This site on thioredoxin from Neorickettsia poses a problem of mixed chemistry. A binder must cover a stretch of strand and a neighboring helix, where hydrophobic side chains lie among acidic and basic ones, and backbone groups offer hydrogen bonds of their own.

The target sequence is: MDLITELKPTDRIALEDDQLSIVEFYLPTCKACNNFASTYEELAQENQEVKFYKMNVTSSKGESPSQTWKVRAVPTVAVFAGSVSPDNELARILGNKPKETIQRLLEEYKPS

The starting binder, a nanobody, is: EVQLVESGGGLVQAGGSLRLSCVASGIDLVDSSNAWYRQPPGNERDWVATIFKTKTKYADSVKGRFTVSRDNAKNTLYLQMNSLEPEDTATYYCWDYEEEIWGQGTLVTVSS

Here is the predicted structure of the unmutated complex.
Amino acid sequence: MDLITELKPTDRIALEDDQLSIVEFYLPTCKACNNFASTYEELAQENQEVKFYKMNVTSSKGESPSQTWKVRAVPTVAVFAGSVSPDNELARILGNKPKETIQRLLEEYKPS
Amino acid sequence: EVQLVESGGGLVQAGGSLRLSCVASGIDLVDSSNAWYRQPPGNERDWVATIFKTKTKYADSVKGRFTVSRDNAKNTLYLQMNSLEPEDTATYYCWDYEEEIWGQGTLVTVSS
Repeated sequence: MDLITELKPTDRIALEDDQLSIVEFYLPTCKACNNFASTYEELAQENQEVKFYKMNVTSSKGESPSQTWKVRAVPTVAVFAGSVSPDNELARILGNKPKETIQRLLEEYKPS
Repeated sequence: EVQLVESGGGLVQAGGSLRLSCVASGIDLVDSSNAWYRQPPGNERDWVATIFKTKTKYADSVKGRFTVSRDNAKNTLYLQMNSLEPEDTATYYCWDYEEEIWGQGTLVTVSS
């Protein structure tokens, strides 16, 4: 079972206001992203109350997902509550960070 | 060298106010998620507040009394603490998610 859902850069997700979600922005050819994959899968497994997404930010004709989502480096993870859209991002962490660092951010935003 | 330096701690009467500062060097805070944590004497480090761009989040115990802010021109994170209670006595640390670093801490003592 896949706990991580792929989003298209044009997707906008409306969720319940208290639903926490996290998006990994990545490129398929990014070595740091490939090295981060197991960390992200472990986080998804250990935090099943959080919705986990990933988004390929490869540019295409007429579309710059990294510009739309303001991603300056990959991998990047971003936290949302409720709507998942570029203007509703609550926090982010850049780079291939340890599981504990990502978990710390998630704990700050989980409902008490 | 990357550093975070907290200041502004001291002794204050219950009901009083203090403003803490965290000056960053060697790193720009503007695109990072930054947090304040505190460590009461003999206890673990507890989350206080997080800021990313204009978005802020607070621990329930400080909500409505504390305000986190950031001055990007001065590369400085602030914590305005109002209506202080003895339970707020702790060493306060700033944290940067991008570099994964803590400051040295600044002690706040709230007397009854």

Residues are numbered sequentially along each chain, without an antibody scheme. In the starting model, the binder's CDR1 and CDR2 loops meet the target around E89 to R92, while CDR3 and several framework residues lie against the helix running through T101 to Y109. All structures and outcomes here come from computation, not from experiment. Each variant is compared with the baseline, the best design up to that point.

## Variant 1

Is binding predicted to be preserved with F52K, W95E and Y97E?

Result: No, it is greatly reduced.

In the baseline, binder F52 rests on target E89 to R92, W95 lies against R104, and Y97 reaches I93 and the helix. The variant cannot be placed reliably. Trading these aromatic rings for charges probably strips away much of the packing, though no single mutation can be blamed.

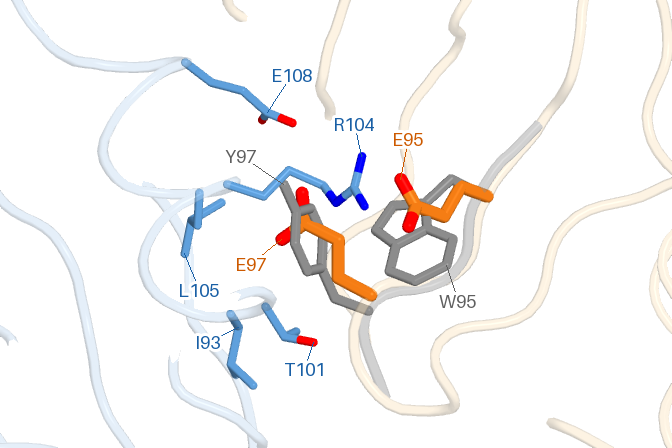
Y97E and W95E are overlaid on the baseline pose near target I93, R104, L105 and E108, with old side chains gray, new ones orange and target residues blue. Each close-up shows one of several predicted models, with close polar atoms joined by dashes; the discussion ignores those that don't recur across predictions.

## Variant 2

Up, down or flat: predicted binding after T50V, F52M and K55Y?

Result: Down, sharply.

Binder T50 normally hydrogen-bonds to target E108, and K55 to the backbone of E89, with F52 covering the strand. Valine lacks the hydroxyl, methionine the ring and tyrosine the flexible amine. No dependable pose emerges, and the effects cannot be separated here.

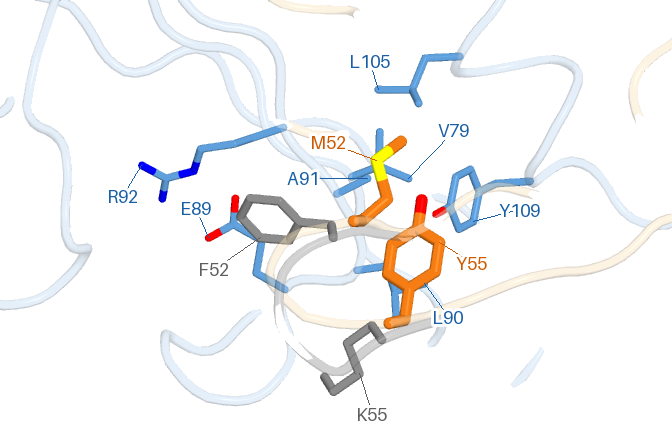
F52M and K55Y are overlaid on the baseline pose beside target E89 to R92 and Y109.

## Variant 3

After K55L, how well is this nanobody expected to bind?

Result: Probably far less well than before.

Binder K55, in CDR2, lies against target L90 and donates a hydrogen bond to the E89 backbone. Leucine could supply hydrophobic contact but not that bond, and the model finds no convincing pose. The lysine's charged tip appears to matter.

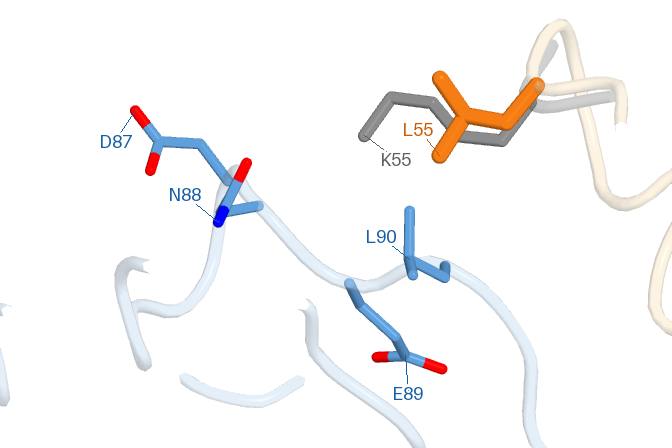
K55L is shown near target D87, N88, E89 and L90.

## Variant 4

Does K55Y show enhanced predicted affinity over the baseline?

Result: No, it is much diminished.

Tyrosine can donate a hydrogen bond, but it is rigid, bulky and uncharged, and the pose is again uncertain. Together with K55L, this suggests that the target's acidic loop at D87 to E89 suits a flexible, positive side chain.

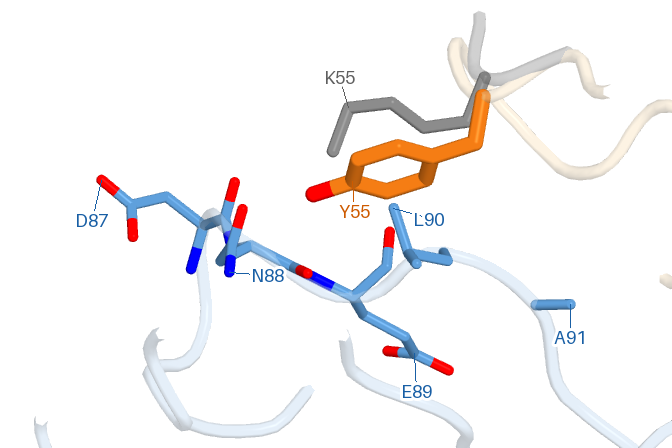
K55Y is overlaid on the baseline pose near target D87 to A91.

## Variant 5

Is K57D predicted to be a stronger or weaker binder than the baseline?

Result: Much weaker.

Binder K57, also in CDR2, leans on target Y109 and hydrogen-bonds to the E108 backbone. The variant has no well-defined pose. Aspartate is short, cannot donate that bond and brings negative charge toward the helix end, all plausible reasons for the loss.

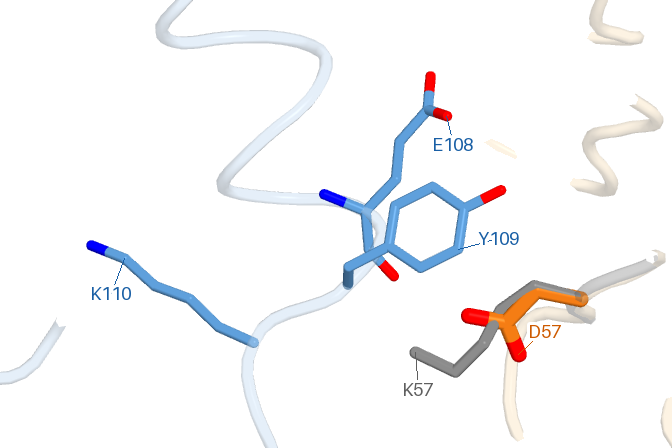
K57D is overlaid on the baseline pose beside target E108, Y109 and K110.

## Variant 6

Does predicted binding hold up in the S33N variant?

Result: No, it falls steeply.

Binder S33, in CDR1, hydrogen-bonds to the backbone of target R92. Asparagine is also polar, yet no reliable complex is modelled. Its larger amide may not fit so close to the strand.

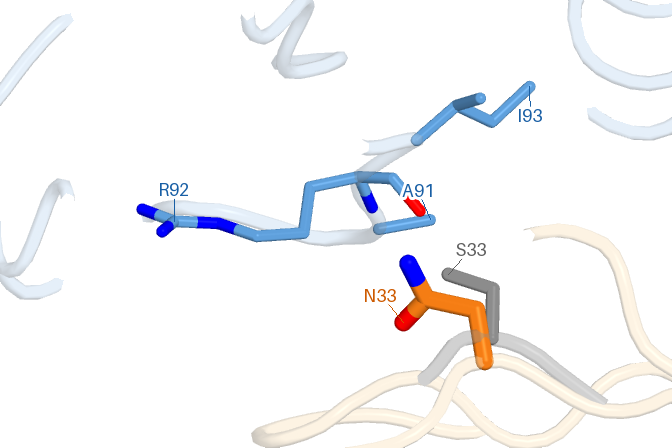
S33N is overlaid on the baseline pose next to target A91, R92 and I93.

## Variant 7

Up, down or flat: computed binding after V30E, F52Y and E98Q?

Result: Up.

Binder Y52 keeps the ring's contacts with target E89 to R92 and adds hydrogen bonds to E89 and R92. Binder Q98 gives up the salt bridge to target R72 but now touches L94 and bonds to its backbone, keeping its own backbone bond to K97. Position 30 has no lasting contact before or after, and binder E100 stops touching target K97.

The new hydrogen bonds may explain the gain, but no mutation is isolated. All three carry forward into the new baseline.

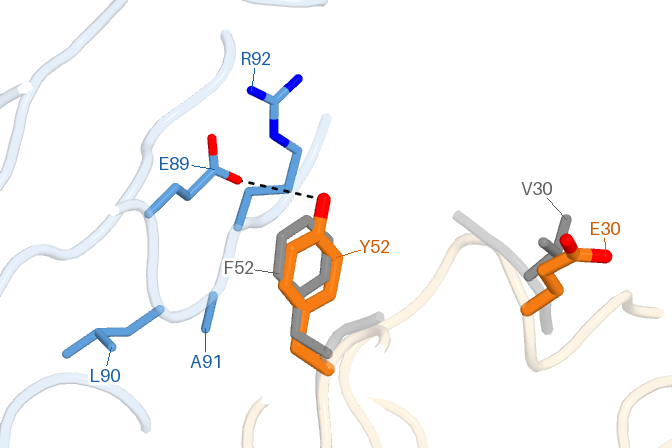
F52Y and V30E are shown with target E89, L90, A91 and R92.

## Variant 8

With S33T added, how well is the nanobody predicted to bind?

Result: Probably better than before.

Binder T33 makes the same hydrogen bond to the target's R92 backbone as serine, so the contacts do not explain the gain. The extra methyl may fill a little space or steady the side chain. S33T joins the baseline.

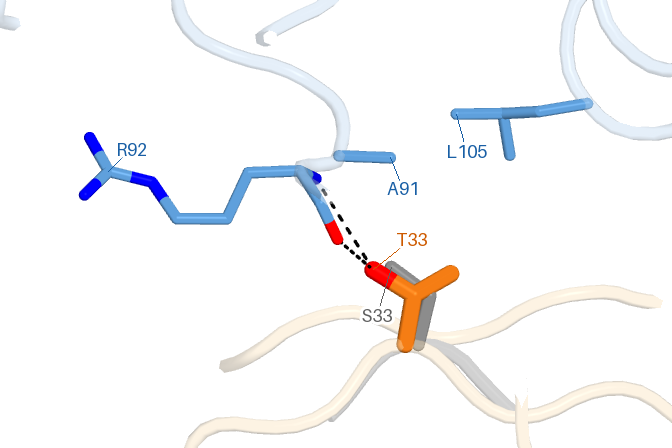
S33T is shown near target A91, R92 and L105.

## Variant 9

Do T33P, Y52V and K57R together enhance predicted affinity?

Result: No, they diminish it greatly.

Binder P33 only grazes target A91 and R92, losing the hydrogen bond. V52 touches just A91, where tyrosine spanned E89 to R92. R57 keeps the E108 backbone bond and contact with Y109, but loses the baseline's bond to the Y109 backbone. Thinner coverage of the strand is a likely contributor, although the mutations are not separated.

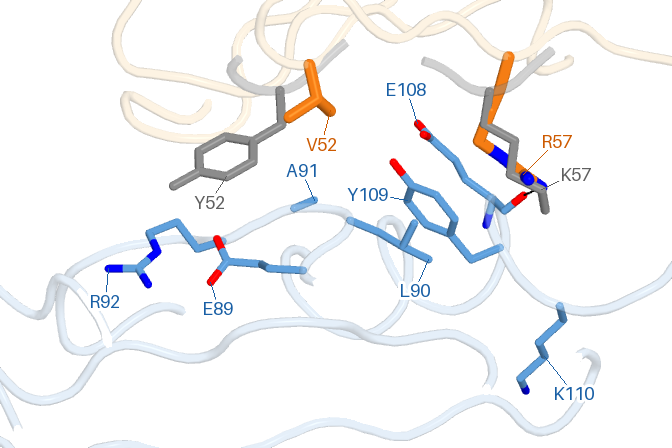
Y52V and K57R are shown with target E89 to R92 and E108 to K110.

## Variant 10

With T50K, Q98M and E100M, is the modelled binding stronger or weaker?

Result: Far weaker.

Binder T50, Q98 and E100 hydrogen-bond to target E108, the L94 backbone and T101, respectively. Methionine is a poor substitute in such bonds, and lysine may be too long at position 50 despite complementing E108 in charge. Without a trustworthy pose, the cause remains open.

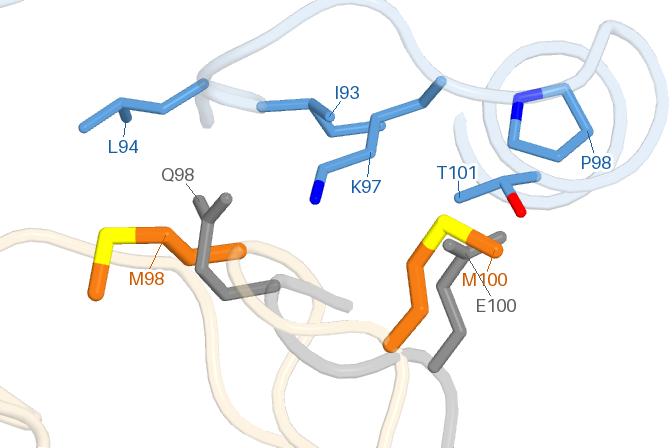
E100M and Q98M are shown near target I93, L94, K97, P98 and T101.

## Variant 11

Is binding expected to be preserved with T33Q, Y52V and K55M?

Result: No, it is heavily reduced.

All three binder positions face target E89 to R92. The mutations lengthen residue 33, remove the ring at 52 and take the charge from 55. The nanobody settles into no clear pose, and any of them could be responsible.

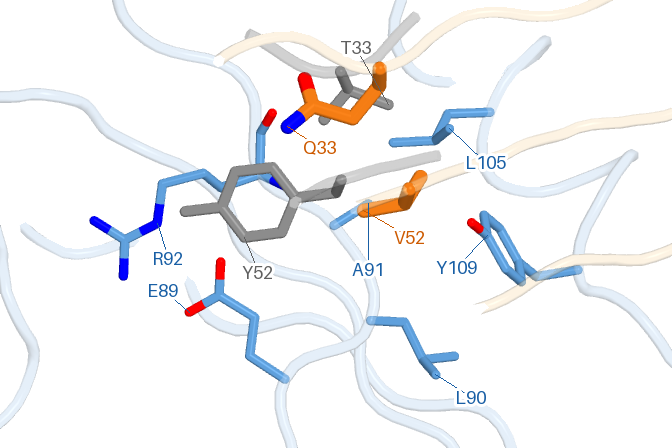
Y52V and T33Q are shown with target E89 to R92, L105 and Y109.

## Variant 12

Up, down or flat: predicted binding after T33Q alone?

Result: Down, by a wide margin.

Binder Q33 loses the bond to the target's R92 backbone and merely brushes A91, R92, L105, E108 and Y109. Binder T50 also loses contact with Y109. As with asparagine, the side chain seems too large for the space between strand and helix.

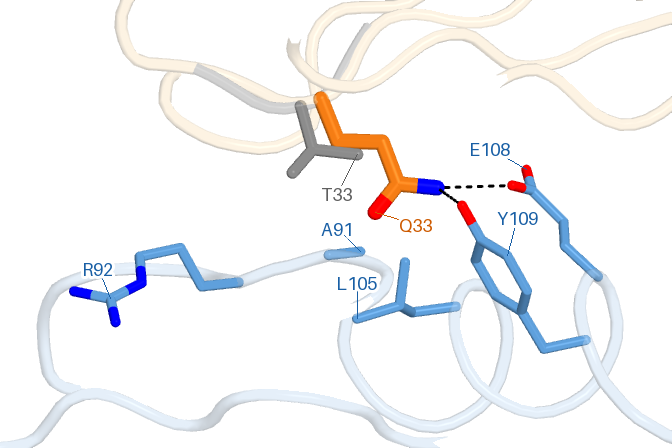
T33Q is shown among target A91, R92, L105, E108 and Y109.

## Variant 13

After D28I, N34V and K53G, how well is the nanobody expected to bind?

Result: Probably much less well than before.

None of these binder positions makes steady contact with the target, before or after. The only interface change is a new hydrogen bond from binder W47 to target E108, which does not explain the drop. The mutations might instead disturb the shape of CDR1 or CDR2.

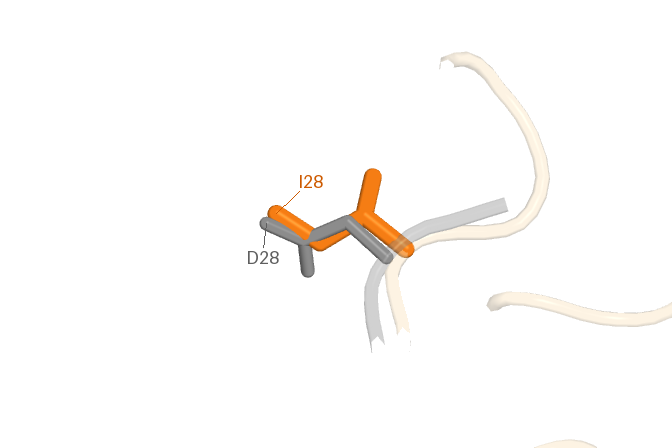
D28I is shown with no target residue close enough to draw.

## Variant 14

Does T50L show enhanced computed affinity over the baseline?

Result: No, it is greatly diminished.

Binder L50 still touches target Y109 but cannot hydrogen-bond to E108, and binder K57 loses its bond to the Y109 backbone. A small hydroxyl-bearing residue seems to suit this spot, consistent with the losses in variants containing T50V and T50K.

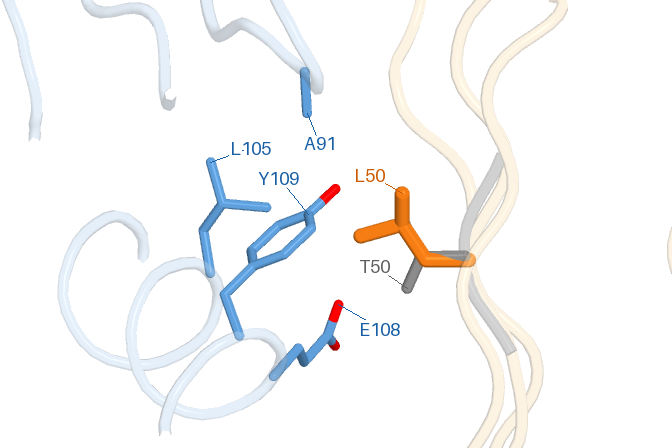
T50L is shown near target A91, L105, E108 and Y109.

## Variant 15

Is T33A predicted to be a stronger or weaker binder than the baseline?

Result: Neither, it is about on par.

Binder A33 only skims target A91 and makes no bond to the R92 backbone. Binder T50 loses contact with target Y109, and Y52 its hydrogen bond to R92. Since alanine is tolerated while asparagine and glutamine are not, small size appears more important here than hydrogen bonding. The baseline keeps T33.

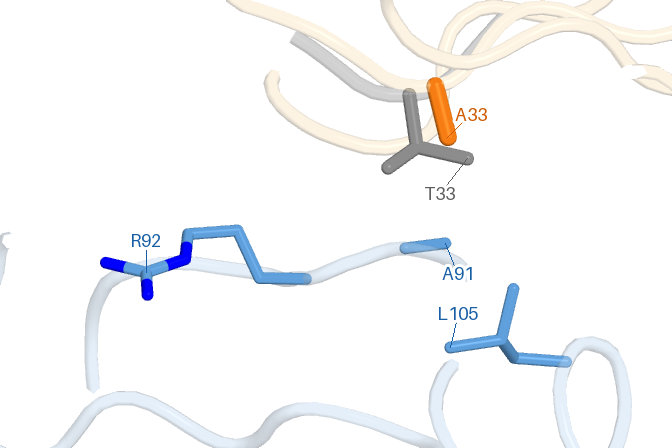
T33A is shown near target A91, R92 and L105.

## Variant 16

Is predicted binding preserved in the Y52D variant?

Result: No, it drops sharply.

Binder Y52 covers target E89 to R92 and hydrogen-bonds to R92. Aspartate might seem a partner for that arginine, but it removes the ring and puts negative charge near E89. No credible pose results, suggesting that this position needs a broad aromatic surface.

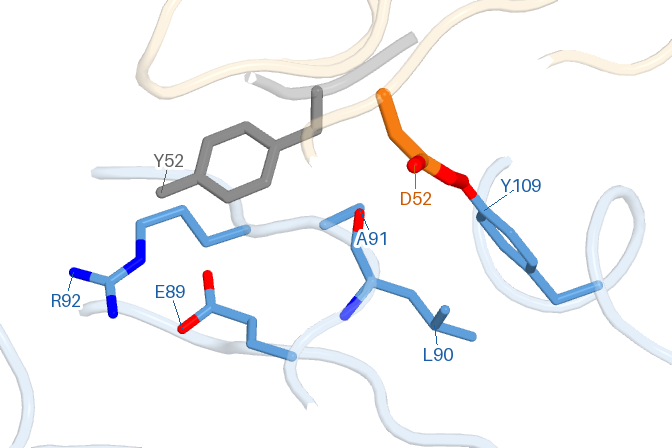
Y52D is shown beside target E89 to R92 and Y109.

## Variant 17

Up, down or flat: modelled binding after Y97T?

Result: Down.

Binder Y97, in CDR3, contacts target I93, T101, R104, L105 and E108, with hydrogen bonds to E108 and the helix backbone. T97 retains only I93, and binder Y52 loses its bond to target R92. New contacts from binder T33 to L105, and from Y37 and T50 to E108, may soften the loss, but threonine evidently cannot match the ring's reach.

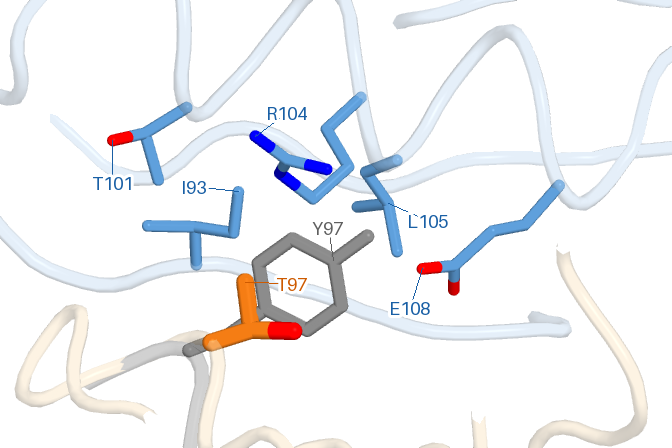
Y97T is shown with target I93, T101, R104, L105 and E108.

## What this target wants

The best design is variant 8, carrying V30E, S33T, F52Y and E98Q. It is predicted to bind far better than the starting nanobody, with a confidently modelled interface.

Its sequence is: EVQLVESGGGLVQAGGSLRLSCVASGIDLEDSTNAWYRQPPGNERDWVATIYKTKTKYADSVKGRFTVSRDNAKNTLYLQMNSLEPEDTATYYCWDYQEEIWGQGTLVTVSS

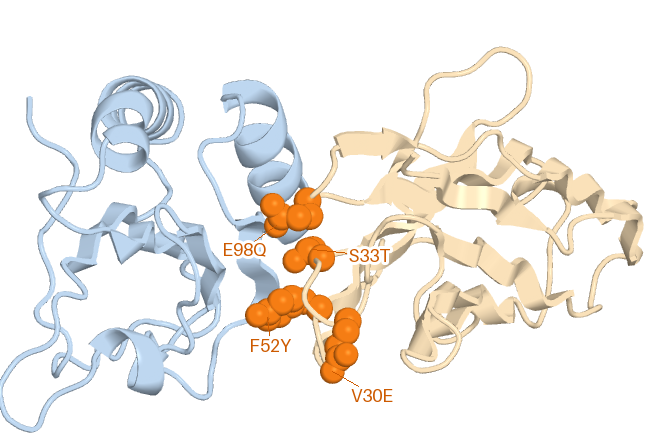
The final complex shows the target in pale blue and the binder in pale orange, with side chains that differ from the start as orange spheres.

The predictions favor aromatic residues at binder positions 52 and 97, with one tyrosine covering target E89 to R92 and the other spanning I93 and the helix. They favor lysines at binder 55 and 57, reaching the target backbone at E89 and at E108 and Y109. Binder 50 suits threonine, which bonds to target E108. Binder 33 should stay small: threonine improves on serine, and alanine does about as well as threonine.

The best design also has binder Q98 against target L94 and E100 against T101, though neither position is tested alone. Binder Y37, W47, W95 and W102 surround target R104 and E108, and D60 bonds to S112, but their individual importance is unknown.

The predictions disfavor amide side chains at binder 33, leucine at 50, leucine or tyrosine at 55, aspartate at 52 or 57, and shrinking 97 to threonine. They also urge caution with loop residues that never touch the target, since changing these together can sharply reduce predicted binding.